# Nanobody design against ribosomal protein S12p methylthiotransferase

The target is ribosomal protein S12p methylthiotransferase from Enterobacteriaceae: MSNVTPQPKIGFVSLGCPKNLVDSERILTELRTEGYDVVPSYDNADMVIVNTCGFIDSAVQESLEAIGEALKENGKVIVTGCLGAKEDQIREVHPKVLEITGPHSYETGAGTRPPLRAEA

Starting nanobody, numbered sequentially along the chain: QVQLQESGGGLVQPGGSLRLSCAASGLNAIRLRDSWYRQAPGKERELVATTSLLSGEGQYADSVKGRFTISRDNAKNTVSLQMNSLKPEDTAVYYCNLEAIRRGETYDYWGQGTQVTVSS

Predicted starting complex, target first:
């Protein structure tokens, strides 16, 4: 039996506000440089990144709907972008979001977590 | 079981340097967050440095800023901590921690620790 494992896949969904184009290209370049296979969909991805926009109310709703669709299809969703700064709002609507990233992730908690159990 | 393996610890004089490495050979995963913690005898484990998938800059405890640098090399499946200008107060067991996604599941891996001793 082959021991070859496919490269981890990250689904990347960027909402259509114009300023997301530059952010999306930068993020995609960084992910590919790190060795990940980046795909434009939720299917068969190990996780999904939703790059959100939150400058106006309709963009906020579109962002929350996209996060919901990603969670339904994949279950491992990281949210970034403009709406990411509204972590409380996102977690209230979508408590299953795996991570919401911003410019300051160091302050997410003191390191008192017990070790996870090893893989079976 | 999958565990992280630290290396590079040892005895060093004040003002010296060490480079710690943390390896998970063969682990094919999306690295969400890499962290280094340390624990001195009789003290609680404390976060020293962290870096995450979408935030490429490292973040550091105040006591080590400007002296320590965290870095990742996904091709080698390693994370490193460069420790410069070491002080006796840096004496501790250092642990690496990896939060990762593997085959669509979330895992939290810990190493067994490596001793760093800064003494004349």
């Amino acid at each position: 039996m082959s021991n070859v494992t496919p490269q981890p896949k990250i689904g990347f969904v960027s909402l259509g506000c114009p300023k997301n184009l530059v952010d999306s290209e930068r993020i995609l370049t960084e992910l590919r440089t790190e060795g990940y296979d980046v795909v434009p969909s939720y299917d068969n991805a190990d996780m999904v990144i939703v790059n959100t926009c939150g400058f106006i109310d309709s963009a906020v709703q579109e962002s929350l709907e996209a996060i919901g669709e990603a969670l339904k299809e994949n279950g491992k969703v990281i949210v970034t972008g403009c709406l990411g700064a509204k972590e409380d709002q996102i977690r209230e609507v979508h408590p299953k979001v795996l991570e919401i990233t911003g410019p300051h992730s160091y302050e997410t908690g003191a390191g008192t977590r017990p070790p996870l159990r090893a893989e079976a | 079981q999958v565990q992280l393996q630290e290396s590079g610890g040892g005895l060093v004089q004040p003002g010296g340097s060490l480079r710690l490495s943390c390896a998970a050979s063969g682990l094919n995963a999306i690295r969400l967050r890499d962290s280094w913690y340390r624990q001195a005898p009789g003290k609680e484990r404390e976060l020293v440095a962290t870096t995450s998938l979408l935030s490429g800059e490292g973040q550091y405890a105040d006591s080590v800023k400007g002296r320590f640098t965290i870095s990742r090399d996904n091709a080698k499946n390693t994370v490193s901590l460069q420790m410069n200008s070491l002080k006796p107060e840096d004496t501790a067991v250092y642990y690496c921690n990896l939060e990762a996604i593997r085959r669509g599941e979330t895992y939290d891996y810990w190493g067994q620790g490596t001793q760093v001793t800064v003494s004349s």

All structures and binding effects here are computed predictions, with nothing measured experimentally.

1. E99D/G104L/Y107V is far less likely to bind, by the model, than the starting design, our parent. Binder G104 in CDR3 hydrogen bonds through its backbone to target K76, while the other two positions have no lasting contacts. The variant cannot be placed reliably, so the cause is unclear.

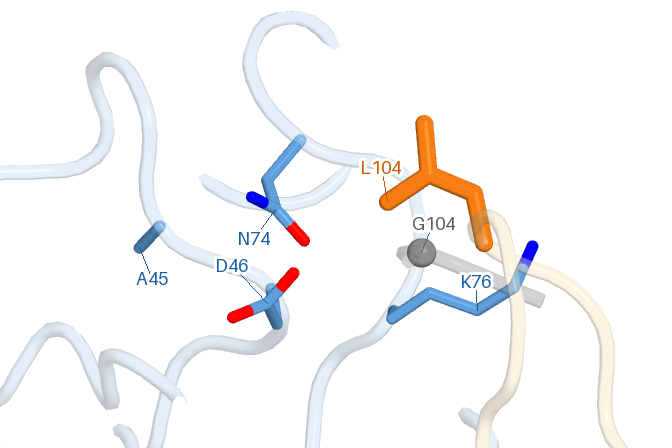
G104L overlaid on the parent's pose, with the old residue gray, the new one orange, and target D46, N74 and K76 blue. Throughout, dashed lines are the polar contacts of just the one model drawn; a bond that most other predictions lack is treated as absent in the text.

2. L54I/G104E has a neutral predicted effect. In CDR2, isoleucine keeps the leucine's contact with target I49 but trades T80 and T101 for I78. Binder E104 hydrogen bonds to target N74 and the D46 backbone, and binder T106 takes over the bond to target K76. The shifted pose costs binder Q59 its hold on target Y106, so gains and losses may cancel. The parent stays.

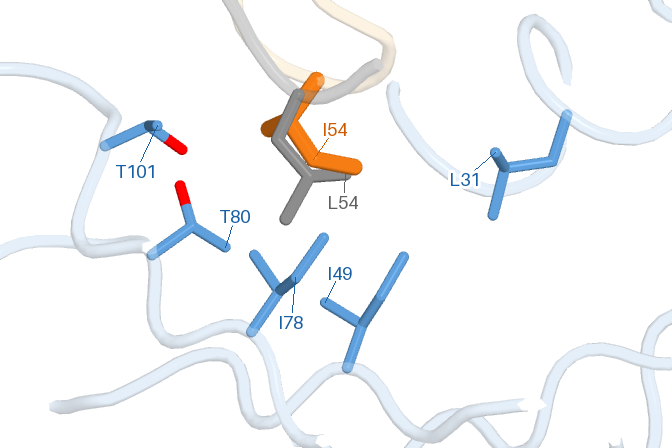
L54I, with the parent overlaid on the new pose, near target I49, I78, T80 and T101.

3. Y107L/Y109I is expected neither to help nor to hurt, and is not kept. Neither CDR3 position steadily touches the target, whether aromatic or aliphatic. The pose moves, and binder N28, L53 and Q59 lose some contact at no apparent cost.

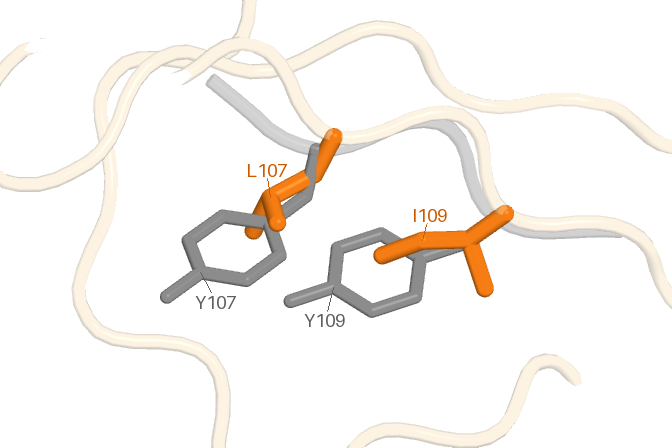
Y107L/Y109I, with the parent overlaid on the new pose and no target residue close enough to draw.

4. For R31V/T50F, the predicted effect is negative. Valine in CDR1 keeps the backbone hydrogen bond to target Y36, and binder position 50 still has no steady partner. Binder Q59 leaves target Y106 as the pose shifts, but that also happens in neutral variant 2, so the contacts don't explain the decline.

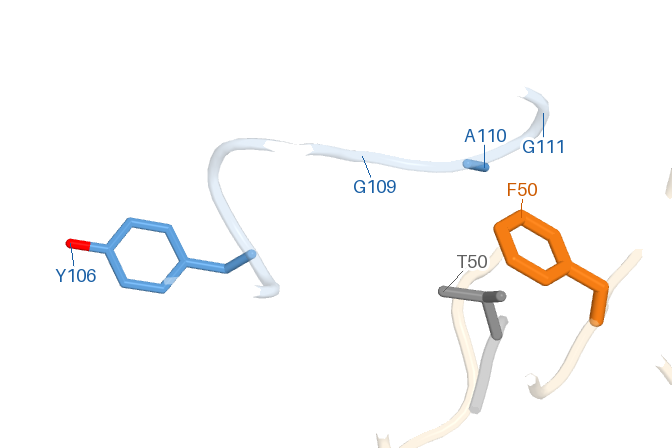
T50F near target Y106, G109, A110 and G111.

5. N28V/I30M/R31Y is expected to hurt badly. In the parent, N28 lies against target T5 and P8 and hydrogen bonds to the P6 backbone, while binder I30 nestles among target P8, I10, Y36 and M47. The variant has no dependable pose. Rewriting this much of CDR1 may spoil its fit to that largely hydrophobic patch.

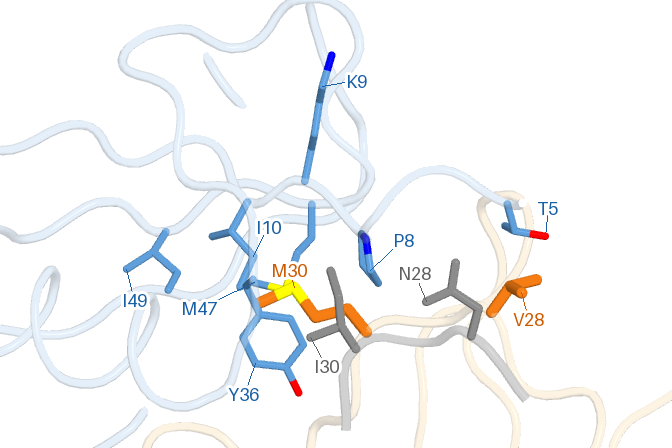
I30M and N28V overlaid on the parent's pose, near target T5, P8, Y36 and M47.

6. With I30Y/L32I/N97E, the model makes binding much less likely. The changes affect I30's hydrophobic contacts and binder L32's packing against target I78, while binder N97 has no steady contact. Tyrosine may be too bulky for the patch, but without a credible pose that remains a guess.

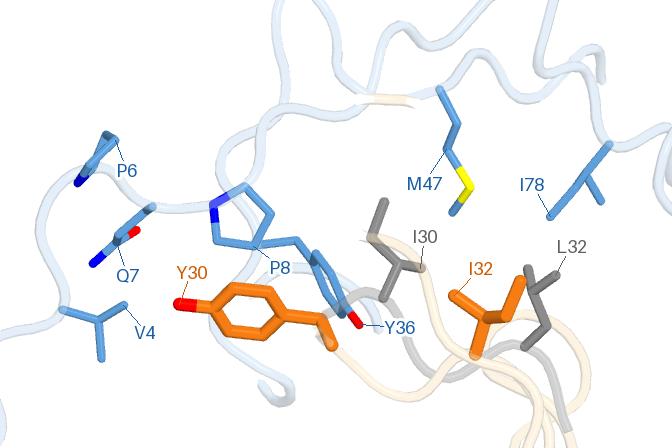
I30Y and L32I near target P8, Y36, M47 and I78.

7. The predicted effect of L32W/T50K/I101W is strongly negative. The parent's L32 rests on target I78, and its I101 on target D46 and M47. Two tryptophans could crowd these neighbouring sites, although the model finds no convincing placement and the new lysine may also contribute.

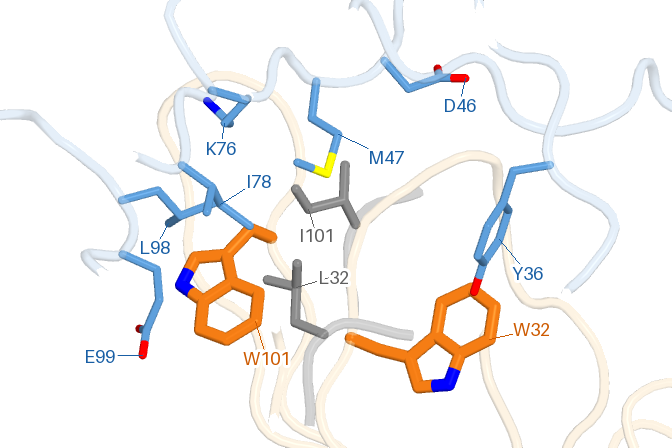
I101W and L32W overlaid on the parent's pose, near target D46, M47, K76 and I78.

8. L53T/G104H/Y109W is expected to hurt a great deal. Binder L53 normally covers target L31, Y36 and M47, a greasy surface that the smaller, polar threonine probably suits less well. The variant's pose is uncertain, so the two CDR3 changes remain suspects too.

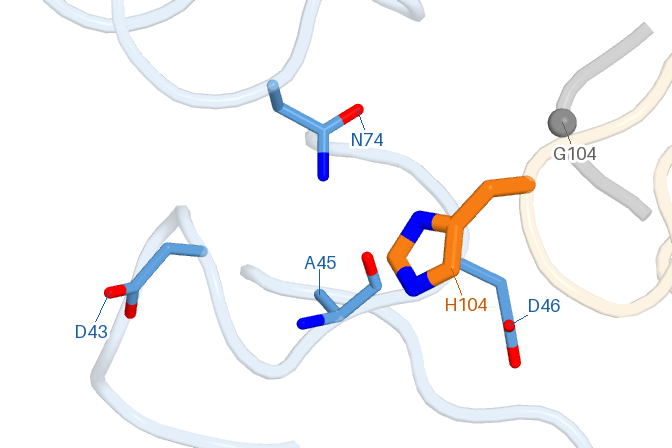
G104H near target D43, A45, D46 and N74.

9. I30E/S52T leaves the nanobody far less likely to bind, by the model. Glutamate would bring a charge into I30's hydrophobic site, where shedding water should be costly, while binder S52 has no stable contact to lose. No reliable pose is available to check that reading.

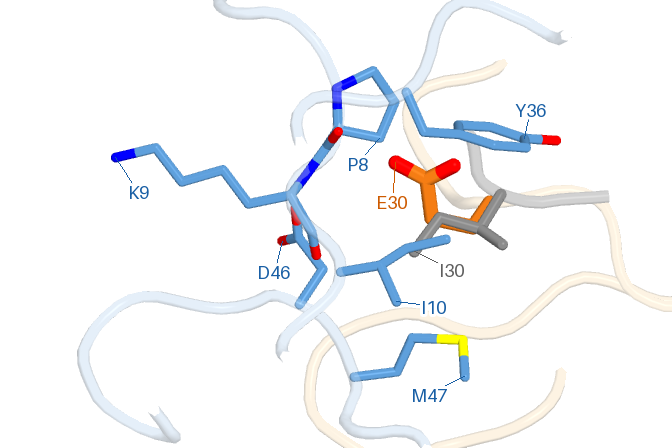
I30E overlaid on the parent's pose, near target P8, I10, Y36 and M47.

10. Q59N/D108T/Y109N makes no appreciable predicted difference, and the parent stays. Binder N59 gives up target Y106 and only grazes G111 and T112, binder T108 brushes target A118, and binder N28 slips off target P8. As in variant 2, the contact with target Y106 looks dispensable.

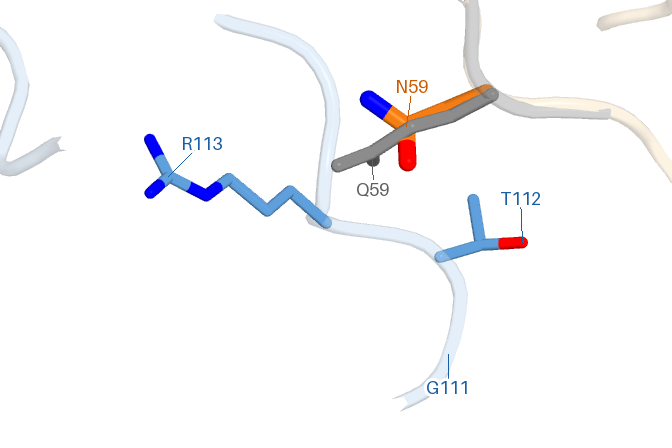
Q59N, with the parent overlaid on the new pose, near target G111, T112 and R113.

11. S52P/I101N has a negative predicted effect. Asparagine replaces the hydrophobic side chain that lies against target D46 and M47, and proline restricts the CDR2 backbone. Either could be responsible, and the model settles on no clear pose.

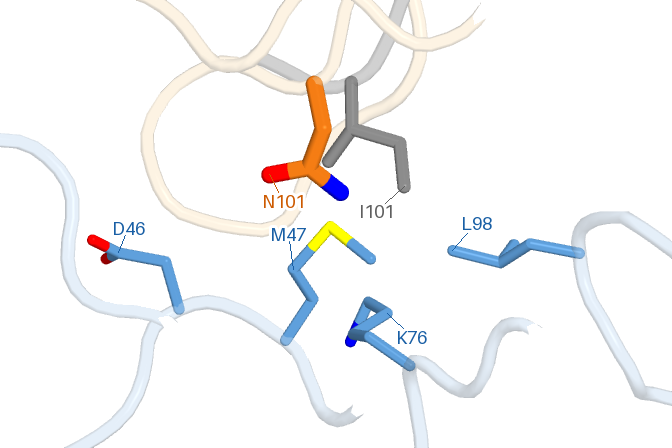
I101N near target D46, M47, K76 and L98.

12. S52D/Y109D is expected to hurt. Binder D52 picks up only a faint contact with target T101, and position 109 remains unengaged. In the shifted pose, binder N28 gains a hydrogen bond to the target's T5 backbone, while binder L53 loses target M47. Added negative charge near target E99 may be unfavorable, though the contacts don't establish this.

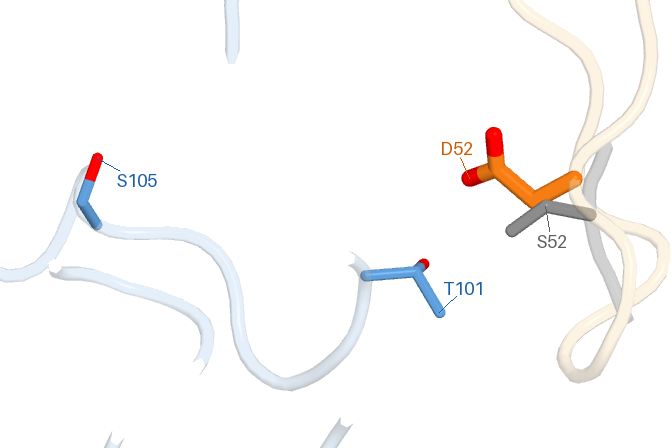
S52D near target T101 and S105.

13. For I30P/S52E/T106A, the predicted effect is large and negative. Proline alters both backbone and packing at I30's site, glutamate adds charge to CDR2, and alanine trims a side chain that skims target K76 and L98. With no trustworthy pose, these effects cannot be untangled.

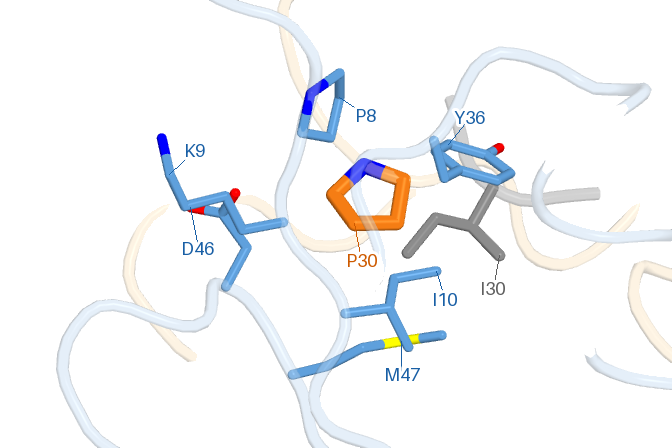
I30P near target P8, I10, Y36 and M47.

14. N28F/I30L/Q59N is much less likely to bind, by the model. Since Q59N is tolerated in variant 10, suspicion falls on CDR1. Phenylalanine lacks asparagine's hydrogen-bonding amide, and leucine branches differently from isoleucine, which might disturb the fit around target P6 and P8. The variant's placement is unresolved.

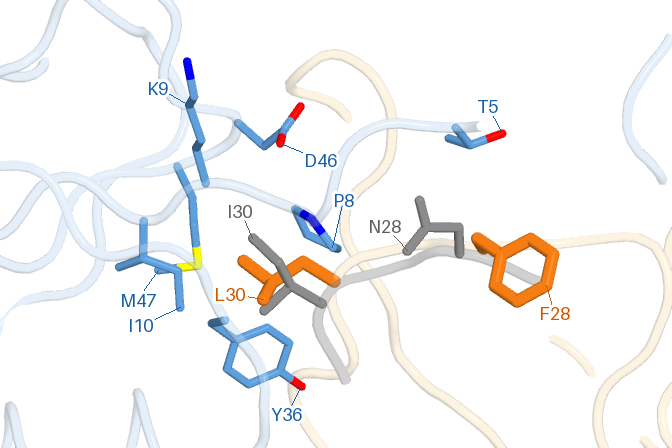
I30L and N28F overlaid on the parent's pose, near target T5, P8, Y36 and M47.

15. R31I/S52N/Q59H is expected to hurt severely. The parent's R31 bonds to target Y36 through its backbone, which isoleucine could also do, and Q59's contact with target Y106 seems optional. No firm pose emerges, and the old contacts don't account for so large a drop.

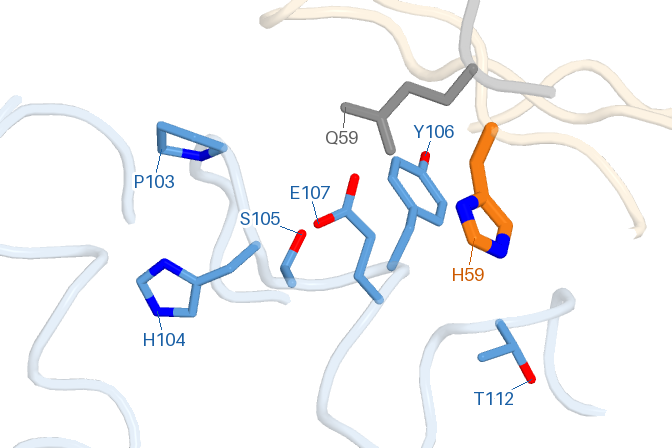
Q59H near target H104, S105, Y106 and E107.

16. G104R/Y109N is far more likely to bind, by the model, and becomes the parent. Where glycine bonds only to target K76, R104 hydrogen bonds to the backbones of target D43, A45 and E73, lies against D43, D46 and N74, and pairs backbone to backbone with D46. Arginine's reach and multiple donors plausibly suit this acidic, carbonyl-lined site.

As the pose shifts, binder R102 gains contacts with target P6 and P8, while binder Q59 and I101 release target Y106 and D46, respectively. Binder N109 has no steady contact, so the structure points toward R104, although the two changes are not tested separately.

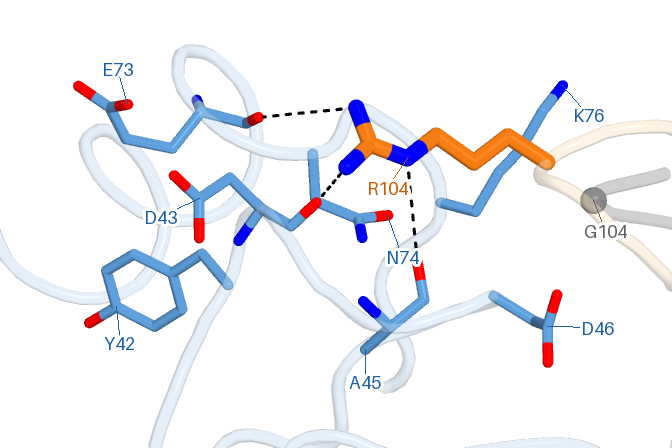
G104R near target D43, A45, D46, E73 and N74.

17. S52R/E57G/T106E is predicted to be about level with the new parent and is not kept. Two glancing contacts become salt bridges, binder R52 with target E99 and binder E106 with target K76, while position 57 stays unengaged. The pose moves, bringing binder L54 onto target I27, but binder L53, R102 and R104 lose packing against target M47, P8 and D43, respectively. Those losses may offset the bridges.

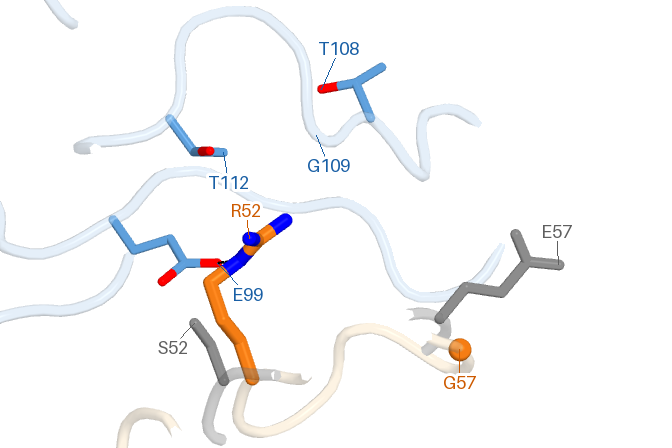
S52R and E57G near target E99, T108, G109 and T112.

18. S52R/T106E/N109Y has a positive predicted effect and is carried forward. The same salt bridges to target E99 and K76 replace weak contacts, and the restored binder Y109 has no steady partner. Binder L54 gains target I27 and L31, while binder I101 and R102 lose packing against target K76 and P8. Here the pose holds and R104 keeps its contacts, which may let the bridges pay off. This design differs from variant 17 at both 57 and 109, so either position could explain the gap.

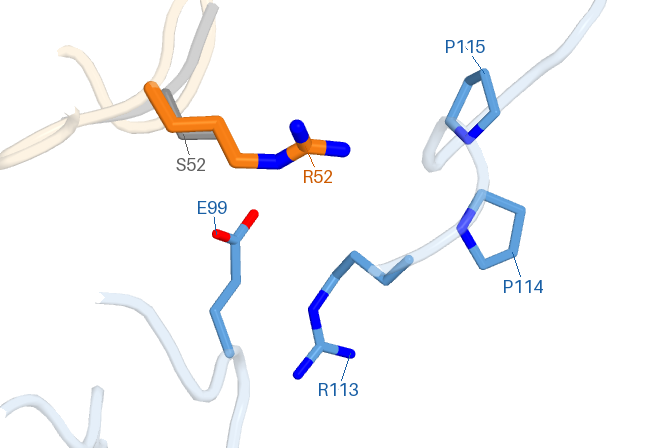
S52R near target E99, R113, P114 and P115.

19. A29G/I30P is expected to hurt. Proline keeps isoleucine's packing partners and adds target D46, while G29 only skims the surface. As the pose shifts, binder E106 gains target L98, but binder N28 loses its hydrogen bond to target P6, and R104 its backbone pairing with target D46. An altered CDR1 backbone may therefore disturb both loops.

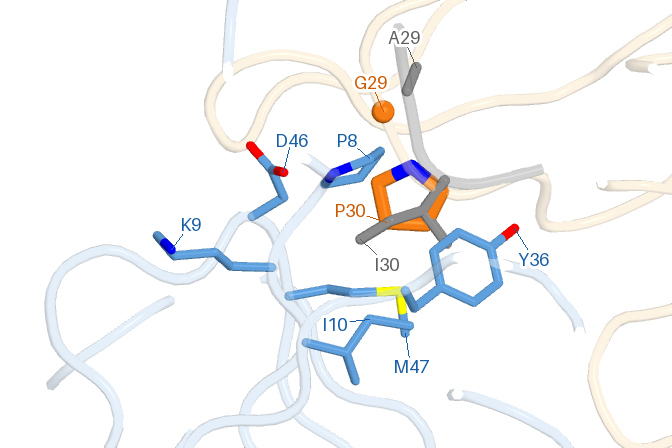
I30P and A29G near target P8, I10, Y36, D46 and M47.

The best design overall is variant 18, which carries S52R/G104R/T106E relative to the start. By the model it is far more likely to bind than the starting nanobody, with moderate confidence in the interface.

Final sequence: QVQLQESGGGLVQPGGSLRLSCAASGLNAIRLRDSWYRQAPGKERELVATTRLLSGEGQYADSVKGRFTISRDNAKNTVSLQMNSLKPEDTAVYYCNLEAIRRREEYDYWGQGTQVTVSS

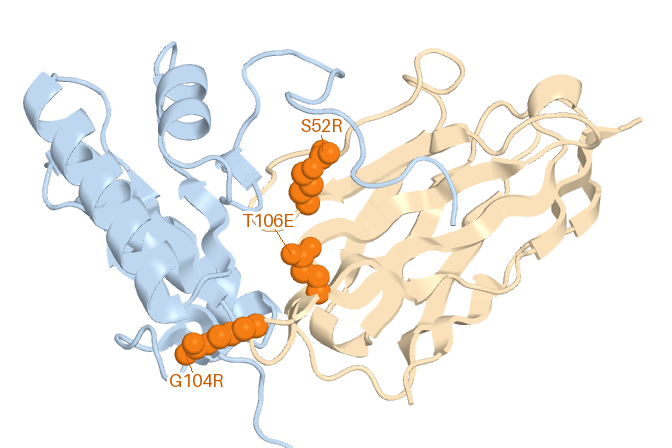
The final complex, with the target pale blue, the binder pale orange, and the S52R/G104R/T106E side chains as orange spheres.

For this target, the predictions favor a hydrophobic centre built from medium-sized aliphatic side chains. Binder I30 fills the patch of target P8, I10, Y36 and M47, binder L32 covers target I78, binder L53 and I101 meet target M47, and binder L54 reaches target I27, L31, I49 and T80.

Around that centre, they favor hydrogen bonds to the target's backbone and complementary charges. That means binder N28 for target P6, arginine at 104 for the acidic target loop around D43 and D46, arginine at 52 for target E99, and glutamate at 106 for target K76. New salt bridges appear most useful when the existing pose survives.

The predictions argue against replacing binder I30, crowding the hydrophobic contacts with large aromatics or making them polar, and placing an acid at binder position 52. Each of these appears only alongside other changes, so treat them as patterns rather than isolated effects.